Scientist: The target is superoxide dismutase, with this sequence: MSPSKTSNKSNIDSYKAREFNLSGLTGISDETLEMHFKLYEGYVKETNNLTEKISEFIKDAKVDQEEMPAYSELTRRLGFEYNGMVLHEYYFDNLKSGGGPGDPGKTAQFAKAAESSFGSYEIWKADFVSVGKMRGVGWAVCNQNPVNGRISNHWITLHETGNIAGFDPILVMDVWEHAYLLDYKPAERPKYIEAFFANIDWTTVEKRLRKGKGASGA

The starting minibinder is: MSYFDIVREYLEDILEAVKDYIDYEKASETLEKLTDHELQRLLEEAYKLMESDNPNKEFAKVFEERFMH

In silico complex, binder last:
Amino acid sequence: MSPSKTSNKSNIDSYKAREFNLSGLTGISDETLEMHFKLYEGYVKETNNLTEKISEFIKDAKVDQEEMPAYSELTRRLGFEYNGMVLHEYYFDNLKSGGGPGDPGKTAQFAKAAESSFGSYEIWKADFVSVGKMRGVGWAVCNQNPVNGRISNHWITLHETGNIAGFDPILVMDVWEHAYLLDYKPAERPKYIEAFFANIDWTTVEKRLRKGKGASGA
Amino acid sequence: MSYFDIVREYLEDILEAVKDYIDYEKASETLEKLTDHELQRLLEEAYKLMESDNPNKEFAKVFEERFMH
Repeated sequence: MSPSKTSNKSNIDSYKAREFNLSGLTGISDETLEMHFKLYEGYVKETNNLTEKISEFIKDAKVDQEEMPAYSELTRRLGFEYNGMVLHEYYFDNLKSGGGPGDPGKTAQFAKAAESSFGSYEIWKADFVSVGKMRGVGWAVCNQNPVNGRISNHWITLHETGNIAGFDPILVMDVWEHAYLLDYKPAERPKYIEAFFANIDWTTVEKRLRKGKGASGA
Repeated sequence: MSYFDIVREYLEDILEAVKDYIDYEKASETLEKLTDHELQRLLEEAYKLMESDNPNKEFAKVFEERFMH
């Protein structure tokens, strides 16, 4: 959570684009990653810009009726840009430089969560891959219910439709064409998905799994 | 050819398809000057509007309102 910009007149309240030090992936080119980082930086910049503009609208604790259309447009755009920023951060964070193992390992907590929720890791993966092959532009996301620990796979259209309020994103795969078109033709999205799996940082995925909060501890 | 070169070509095709609703020459000049961020935003609007009642008219309206001055 960012502190208020009024606290010290610095960029402490602003989001800073993270550096991911990601290169040399299997099947996802460095050219794609470099372009993708710049695109991600755009979401960070616009999130900050919209936050600043909205702050100016509300600084006297009111929005006049004549201001309401512009204010509403900014507010809707802020949600979209925030999701773009956050989803890209999750995506880059769950990739590993130099490639990674093709699965989490049978003893990993993720494999156990997949067994509990789907019957097996293999069934979970088939479902996640199938979500990633859905028509359209967006994201495939494995979420965890924070109350009962169950994992499930979801499509997010663009950056906004399909997010589950309060659920924790565990594994995030970008299936916008900007994620793969320099490396794969549109019909080759399944090959991109194979490359995505070859680069998953399962250590990061394991850290995202909730550790007995509420229902799972009971 | 870069990813944003591909996006620019796609958006130019859309502009040509909606030329009855917009000053095409001026819009095409505007599109050539857009930054990568602006191209991405315009592409996002195009995708959102594909499901609207009148996608061509709405795209022309968004383009004029946000990018043409």

All structures and outcomes here come from computation, not measurement.

How does the mutant Glu44Ser + Arg66Leu fare?

Colleague: Binder Glu44, on helix 3, hydrogen-bonds to target Tyr43 and rests against Phe80 and Trp176, near the like-charged Glu81. Binder Arg66, on helix 4, forms a salt bridge with target Glu73 and lies near Arg77. The mutant ranks worse, so the starting design remains the reference. No reliable pose emerges. Losing either polar interaction could be responsible.

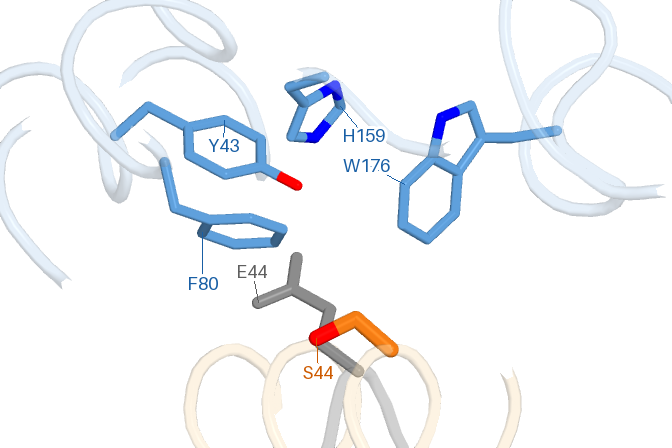
Glu44Ser with target Tyr43, Phe80, His159 and Trp176, showing the old side chain in gray, the new in orange and target residues in blue. Dashes in these pictures mark polar contacts in a single prediction; the text follows the consensus of the predictions, so the two can differ.

Scientist: What about His37Phe?

Colleague: His37, on binder helix 3, touches only target Gly42. Predicted affinity rises, and this becomes the reference. Phe37 spreads across target Leu39, Gly42, Tyr43 and Glu46. Glycine leaves room on a helix surface, which the larger, nonpolar ring probably fills better. Elsewhere, binder Tyr3 gains contact with target Glu177, while binder Arg41 loses target Tyr43.

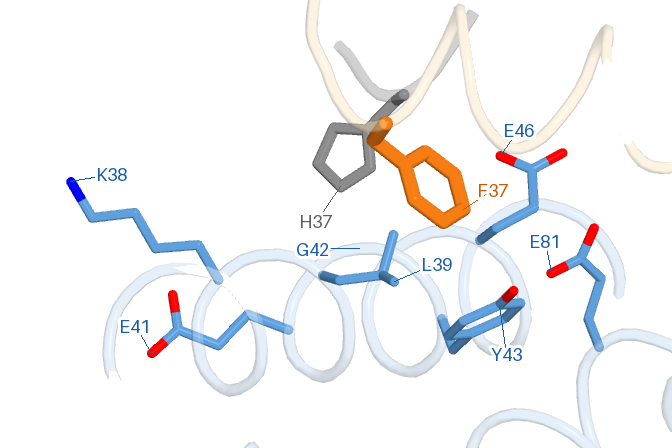
His37Phe with target residues including Leu39, Gly42, Tyr43 and Glu46.

Scientist: And Lys48Tyr, farther along helix 3?

Colleague: In the reference, Lys48 lies against target Phe80. The mutation is strongly disfavored by the calculation, and the binder cannot be placed with confidence. A rigid ring may be harder to accommodate here than flexible lysine.

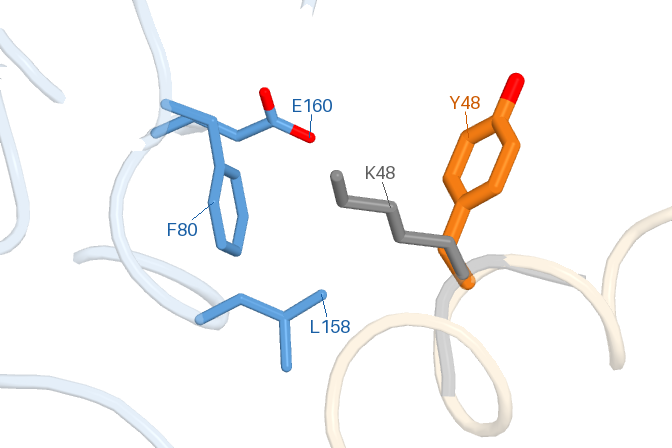
Lys48Tyr laid onto the earlier design's pose, with target Phe80, Leu158 and Glu160.

Scientist: What does Tyr10Arg do?

Colleague: Tyr10, on binder helix 1, has no consistent target contact. Predicted affinity is essentially unchanged, so the mutation is not kept. Arg10 forms a salt bridge with target Glu177, and target Tyr43 trades its contact with binder Phe37 for one with Arg41. The bridge may barely repay the cost of taking water away from both charges.

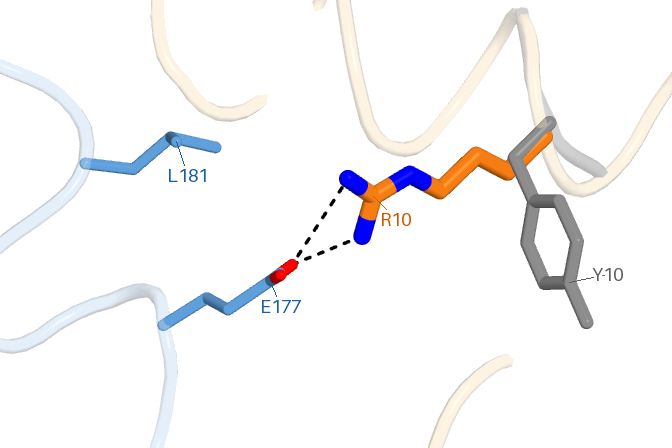
Tyr10Arg with target Glu177 and Leu181.

Scientist: How about Glu44Tyr?

Colleague: In this reference, Glu44 hydrogen-bonds to both Tyr43 and His159 of the target, nestled against its Phe80 and Trp176. The mutant ranks far worse and gives no dependable pose. Tyrosine is probably too bulky among these rings and unable to reproduce the carboxylate's hydrogen bonds.

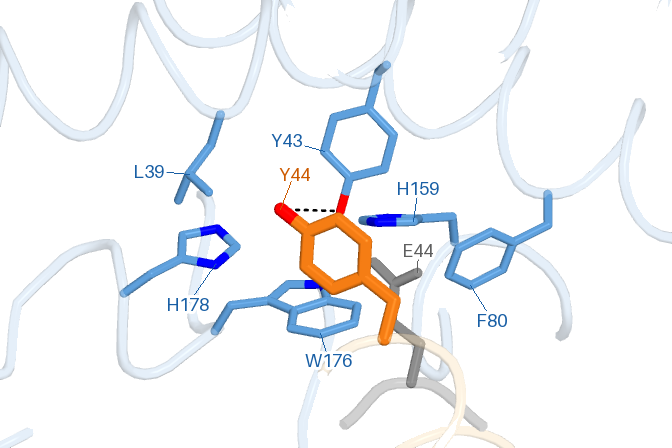
Glu44Tyr with target residues including Tyr43, Phe80, His159 and Trp176.

Scientist: And Glu44Thr, replacing that same hydrogen-bonded glutamate?

Colleague: The modelled interface deteriorates. Thr44 still touches target Phe80 and Trp176 but loses both hydrogen bonds. Binder Tyr47 gains a hydrogen bond to target Glu177, and binder Arg66 stops packing against target Arg77. Considering serine, tyrosine and threonine together, glutamate's reach and bonding seem to outweigh any repulsion from target Glu81.

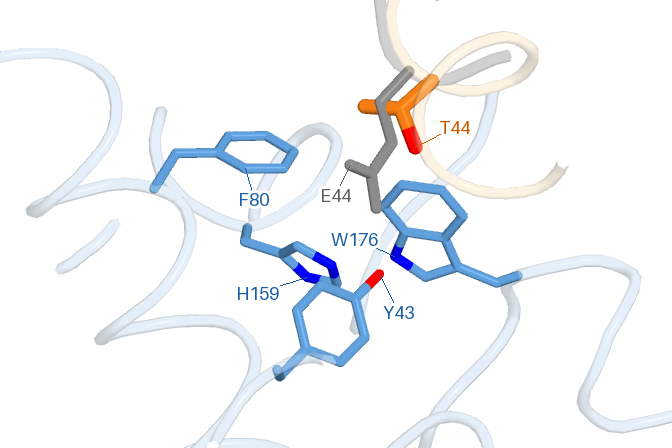
Glu44Thr with target Tyr43, Phe80, His159 and Trp176.

Scientist: What happens with Lys48Phe?

Colleague: This again replaces the lysine beside target Phe80. Predicted affinity falls sharply, with no trustworthy pose. The resemblance to Lys48Tyr suggests that the difficulty in this background is the ring rather than the hydroxyl.

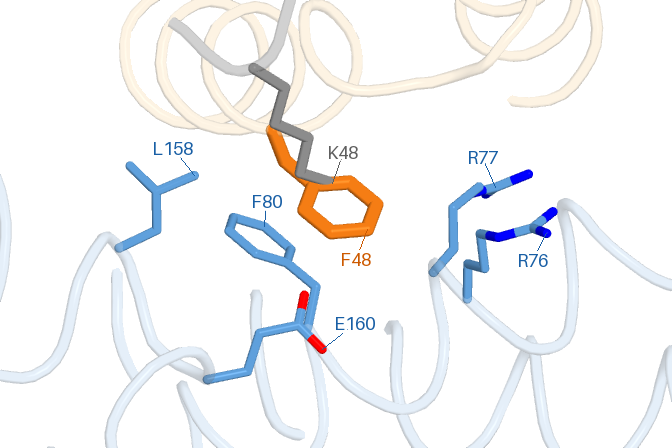
Lys48Phe with target Arg76, Arg77, Phe80, Leu158 and Glu160.

Scientist: And Lys48Ile, at the same contact with target Phe80?

Colleague: It ranks about level with the reference, which keeps its lysine. Ile48 preserves that contact, so an aliphatic chain appears sufficient and the positive charge dispensable.

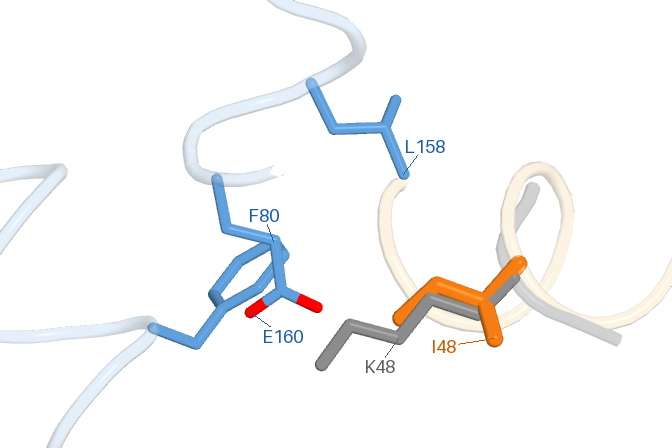
Lys48Ile with target Phe80, Leu158 and Glu160.

Scientist: What of Lys48Tyr + Glu58Ala?

Colleague: Lys48 touches target Phe80, whereas Glu58, on binder helix 4, has no regular partner on the target. The pair ranks far worse, and its placement is uncertain. Glu58Ala evidently does not offset the tyrosine.

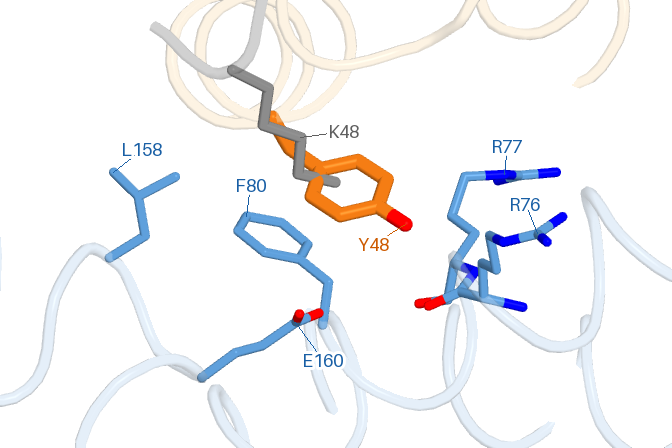
Lys48Tyr with target Arg76, Arg77, Phe80, Leu158 and Glu160.

Scientist: How does Tyr10Arg + Lys48Tyr compare?

Colleague: Tyr10 makes no lasting contact, and Lys48 meets target Phe80. Predicted affinity falls, leaving the reference unchanged. Arg10 pairs with target Glu177, and Tyr48 lies against target Leu158. Binder Phe37 loses target Glu46, and binder Glu44 is no longer close to target Glu81. The drop is smaller than with Lys48Tyr alone, perhaps because the salt bridge helps hold the binder in place.

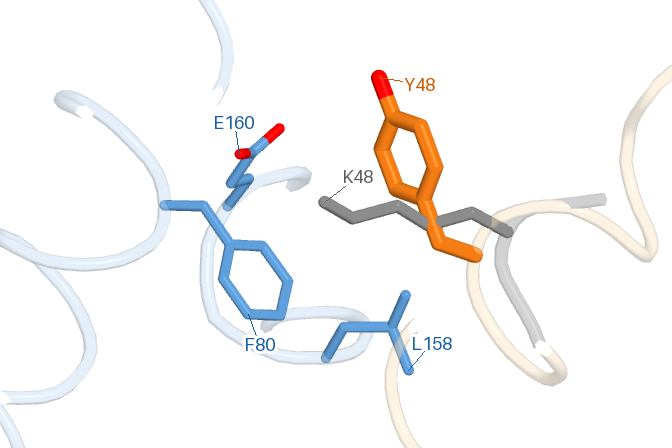
Lys48Tyr with target Phe80, Leu158 and Glu160.

Scientist: And Arg41Gln + Lys48Tyr?

Colleague: Arg41, on binder helix 3, forms salt bridges with target Glu46 and Glu81 but sits near the target's positive Arg77. Binder Lys48 touches target Phe80. The pair is favored by the calculation, and both mutations join Phe37 in the reference. Gln41 hydrogen-bonds to target Glu81, and Tyr48 leans on target Arg76. Binder Phe4 picks up target Leu39, while binder Glu45 comes near the like-charged target Glu73.

Since Lys48Tyr alone ranks far worse, Arg41Gln makes the difference when tyrosine is present. Relieving repulsion from target Arg77 may let the helix settle so that the ring fits. What Gln41 would do alone is unknown.

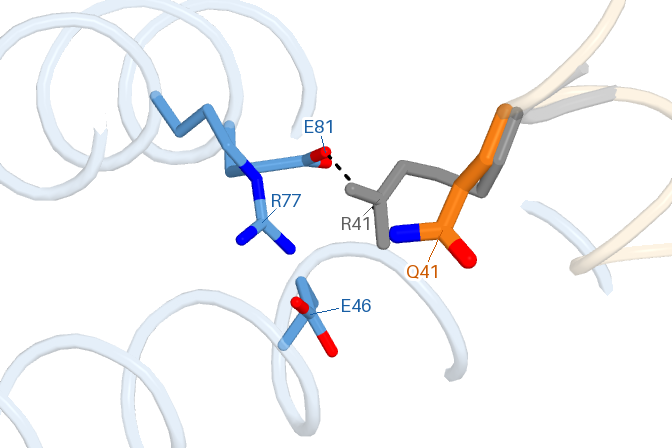
Arg41Gln with target Glu46, Arg77 and Glu81.

Scientist: What does Gln40Ile do?

Colleague: Gln40, on binder helix 3, contacts target Leu39 and hydrogen-bonds to target Tyr43 and His178. The modelled interface deteriorates markedly. Ile40 touches target Met35 and Leu39, but the hydrogen bonds vanish and the binder shifts. Its Tyr3 loses target His178, and its Phe4 leaves target Met35 and Leu39 for Leu182. Binder Phe37 now reaches target Lys38, and binder Glu44 bonds to target His178. The glutamine amide probably helps set the binder's position, which a hydrocarbon cannot do in the same way.

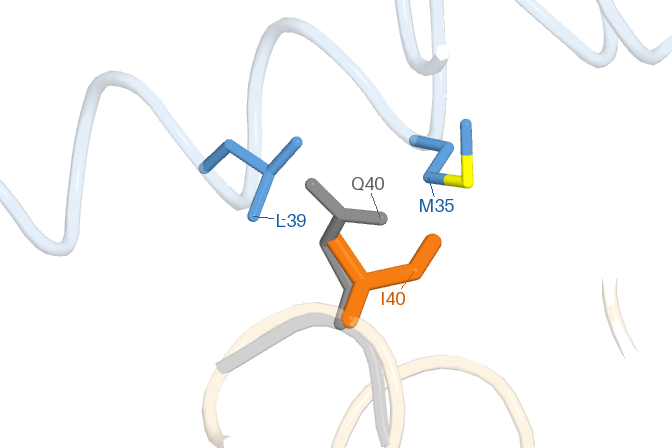
Gln40Ile with target Met35 and Leu39, the old binder laid onto the new pose.

Scientist: How about Tyr10Arg + Glu45Gln?

Colleague: Tyr10 still lacks a steady partner. Glu45, on binder helix 3, forms a salt bridge with target Arg76 but lies near target Glu73. Predicted affinity rises, and the reference takes both mutations. Arg10 bridges to target Glu177, while Gln45 makes no persistent contact. Binder Tyr3 gains target Leu182, and binder Ile6 gains target Leu181. Less repulsion and closer seating of helix 1 may both contribute. Tyr10Arg alone is neutral on an earlier reference, and neither mutation is isolated on this one.

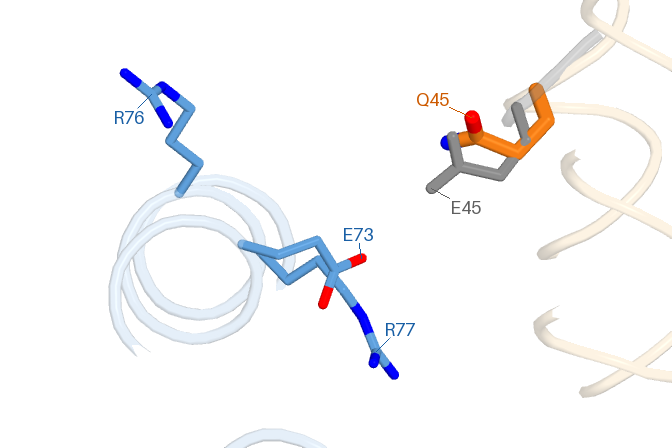
Glu45Gln with target Glu73, Arg76 and Arg77.

Scientist: What happens with Tyr3Phe + Tyr47Glu?

Colleague: Tyr3, on binder helix 1, sits among target Met35, Glu177, His178, Leu181 and Leu182. Tyr47, on binder helix 3, covers target Val137, Leu158 and Trp176. The calculation strongly disfavors the pair and yields no convincing pose. Putting a charge against that hydrophobic patch is a plausible cause, though the lost Tyr3 hydroxyl could also matter.

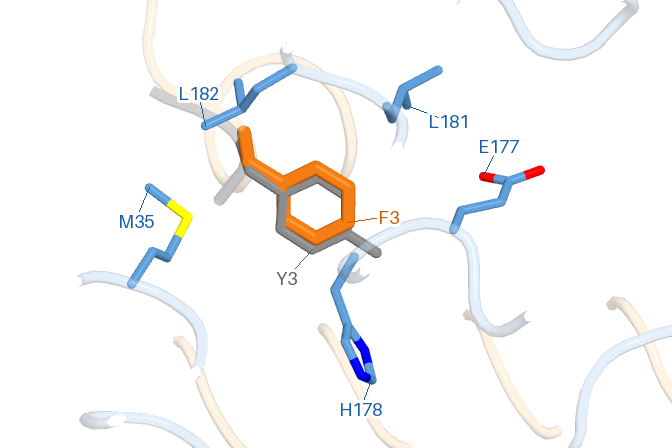
Tyr3Phe with target Met35, Glu177, His178, Leu181 and Leu182.

Scientist: And Leu42Ala + His69Gln?

Colleague: Neither Leu42, on binder helix 3, nor His69, at the binder's tail, consistently touches the target. The ranking hardly moves, and the reference stays. The replacements make no regular contact either, which likely explains the indifference.

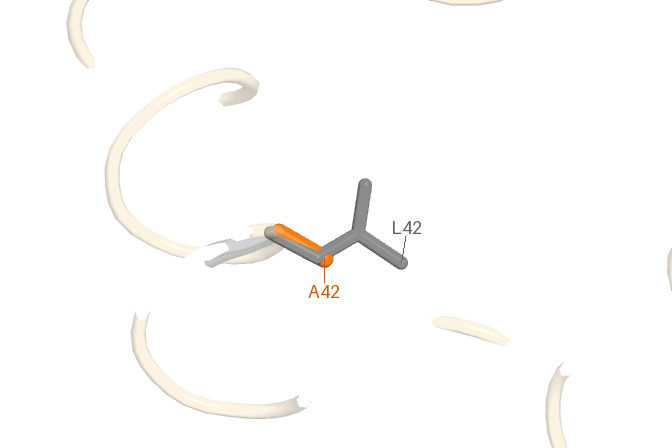
Leu42Ala, with no target residue close enough to be drawn.

Scientist: Which design is best overall?

Colleague: The one carrying Tyr10Arg + His37Phe + Arg41Gln + Glu45Gln + Lys48Tyr. It ranks far better than the start, and its interface is predicted with confidence. Its sequence is: MSYFDIVRERLEDILEAVKDYIDYEKASETLEKLTDFELQQLLEQAYYLMESDNPNKEFAKVFEERFMH

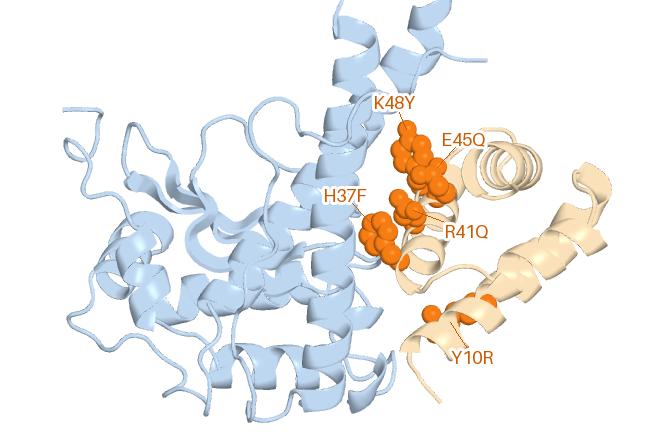
The final complex, with the target pale blue, the binder pale orange and side chains that differ from the start as orange spheres.

Scientist: So what does this target want from a binder?

Colleague: The predictions favor aromatic packing around a polar center. On binder helix 3, Phe37 covers the surface around target Gly42, and Tyr47 covers target Val137, Leu158 and Trp176. Between them, binder Gln40 and Glu44 supply long polar side chains that hydrogen-bond to target Tyr43, with Glu44 also reaching target His159. On binder helix 1, Tyr3, Phe4 and Ile6 cover the patch formed by target Met35, Leu39, Leu181 and Leu182, while binder Arg10 pairs with target Glu177.

Near the target's mixed charges at Glu73, Arg76, Arg77 and Glu81, neutral glutamines at binder positions 41 and 45 are favored, at least in these combinations. The predictions argue against shortening or enlarging binder Glu44, making position 40 hydrophobic, placing a ring at 48 while Arg41 remains and, less certainly, putting an acid at 47.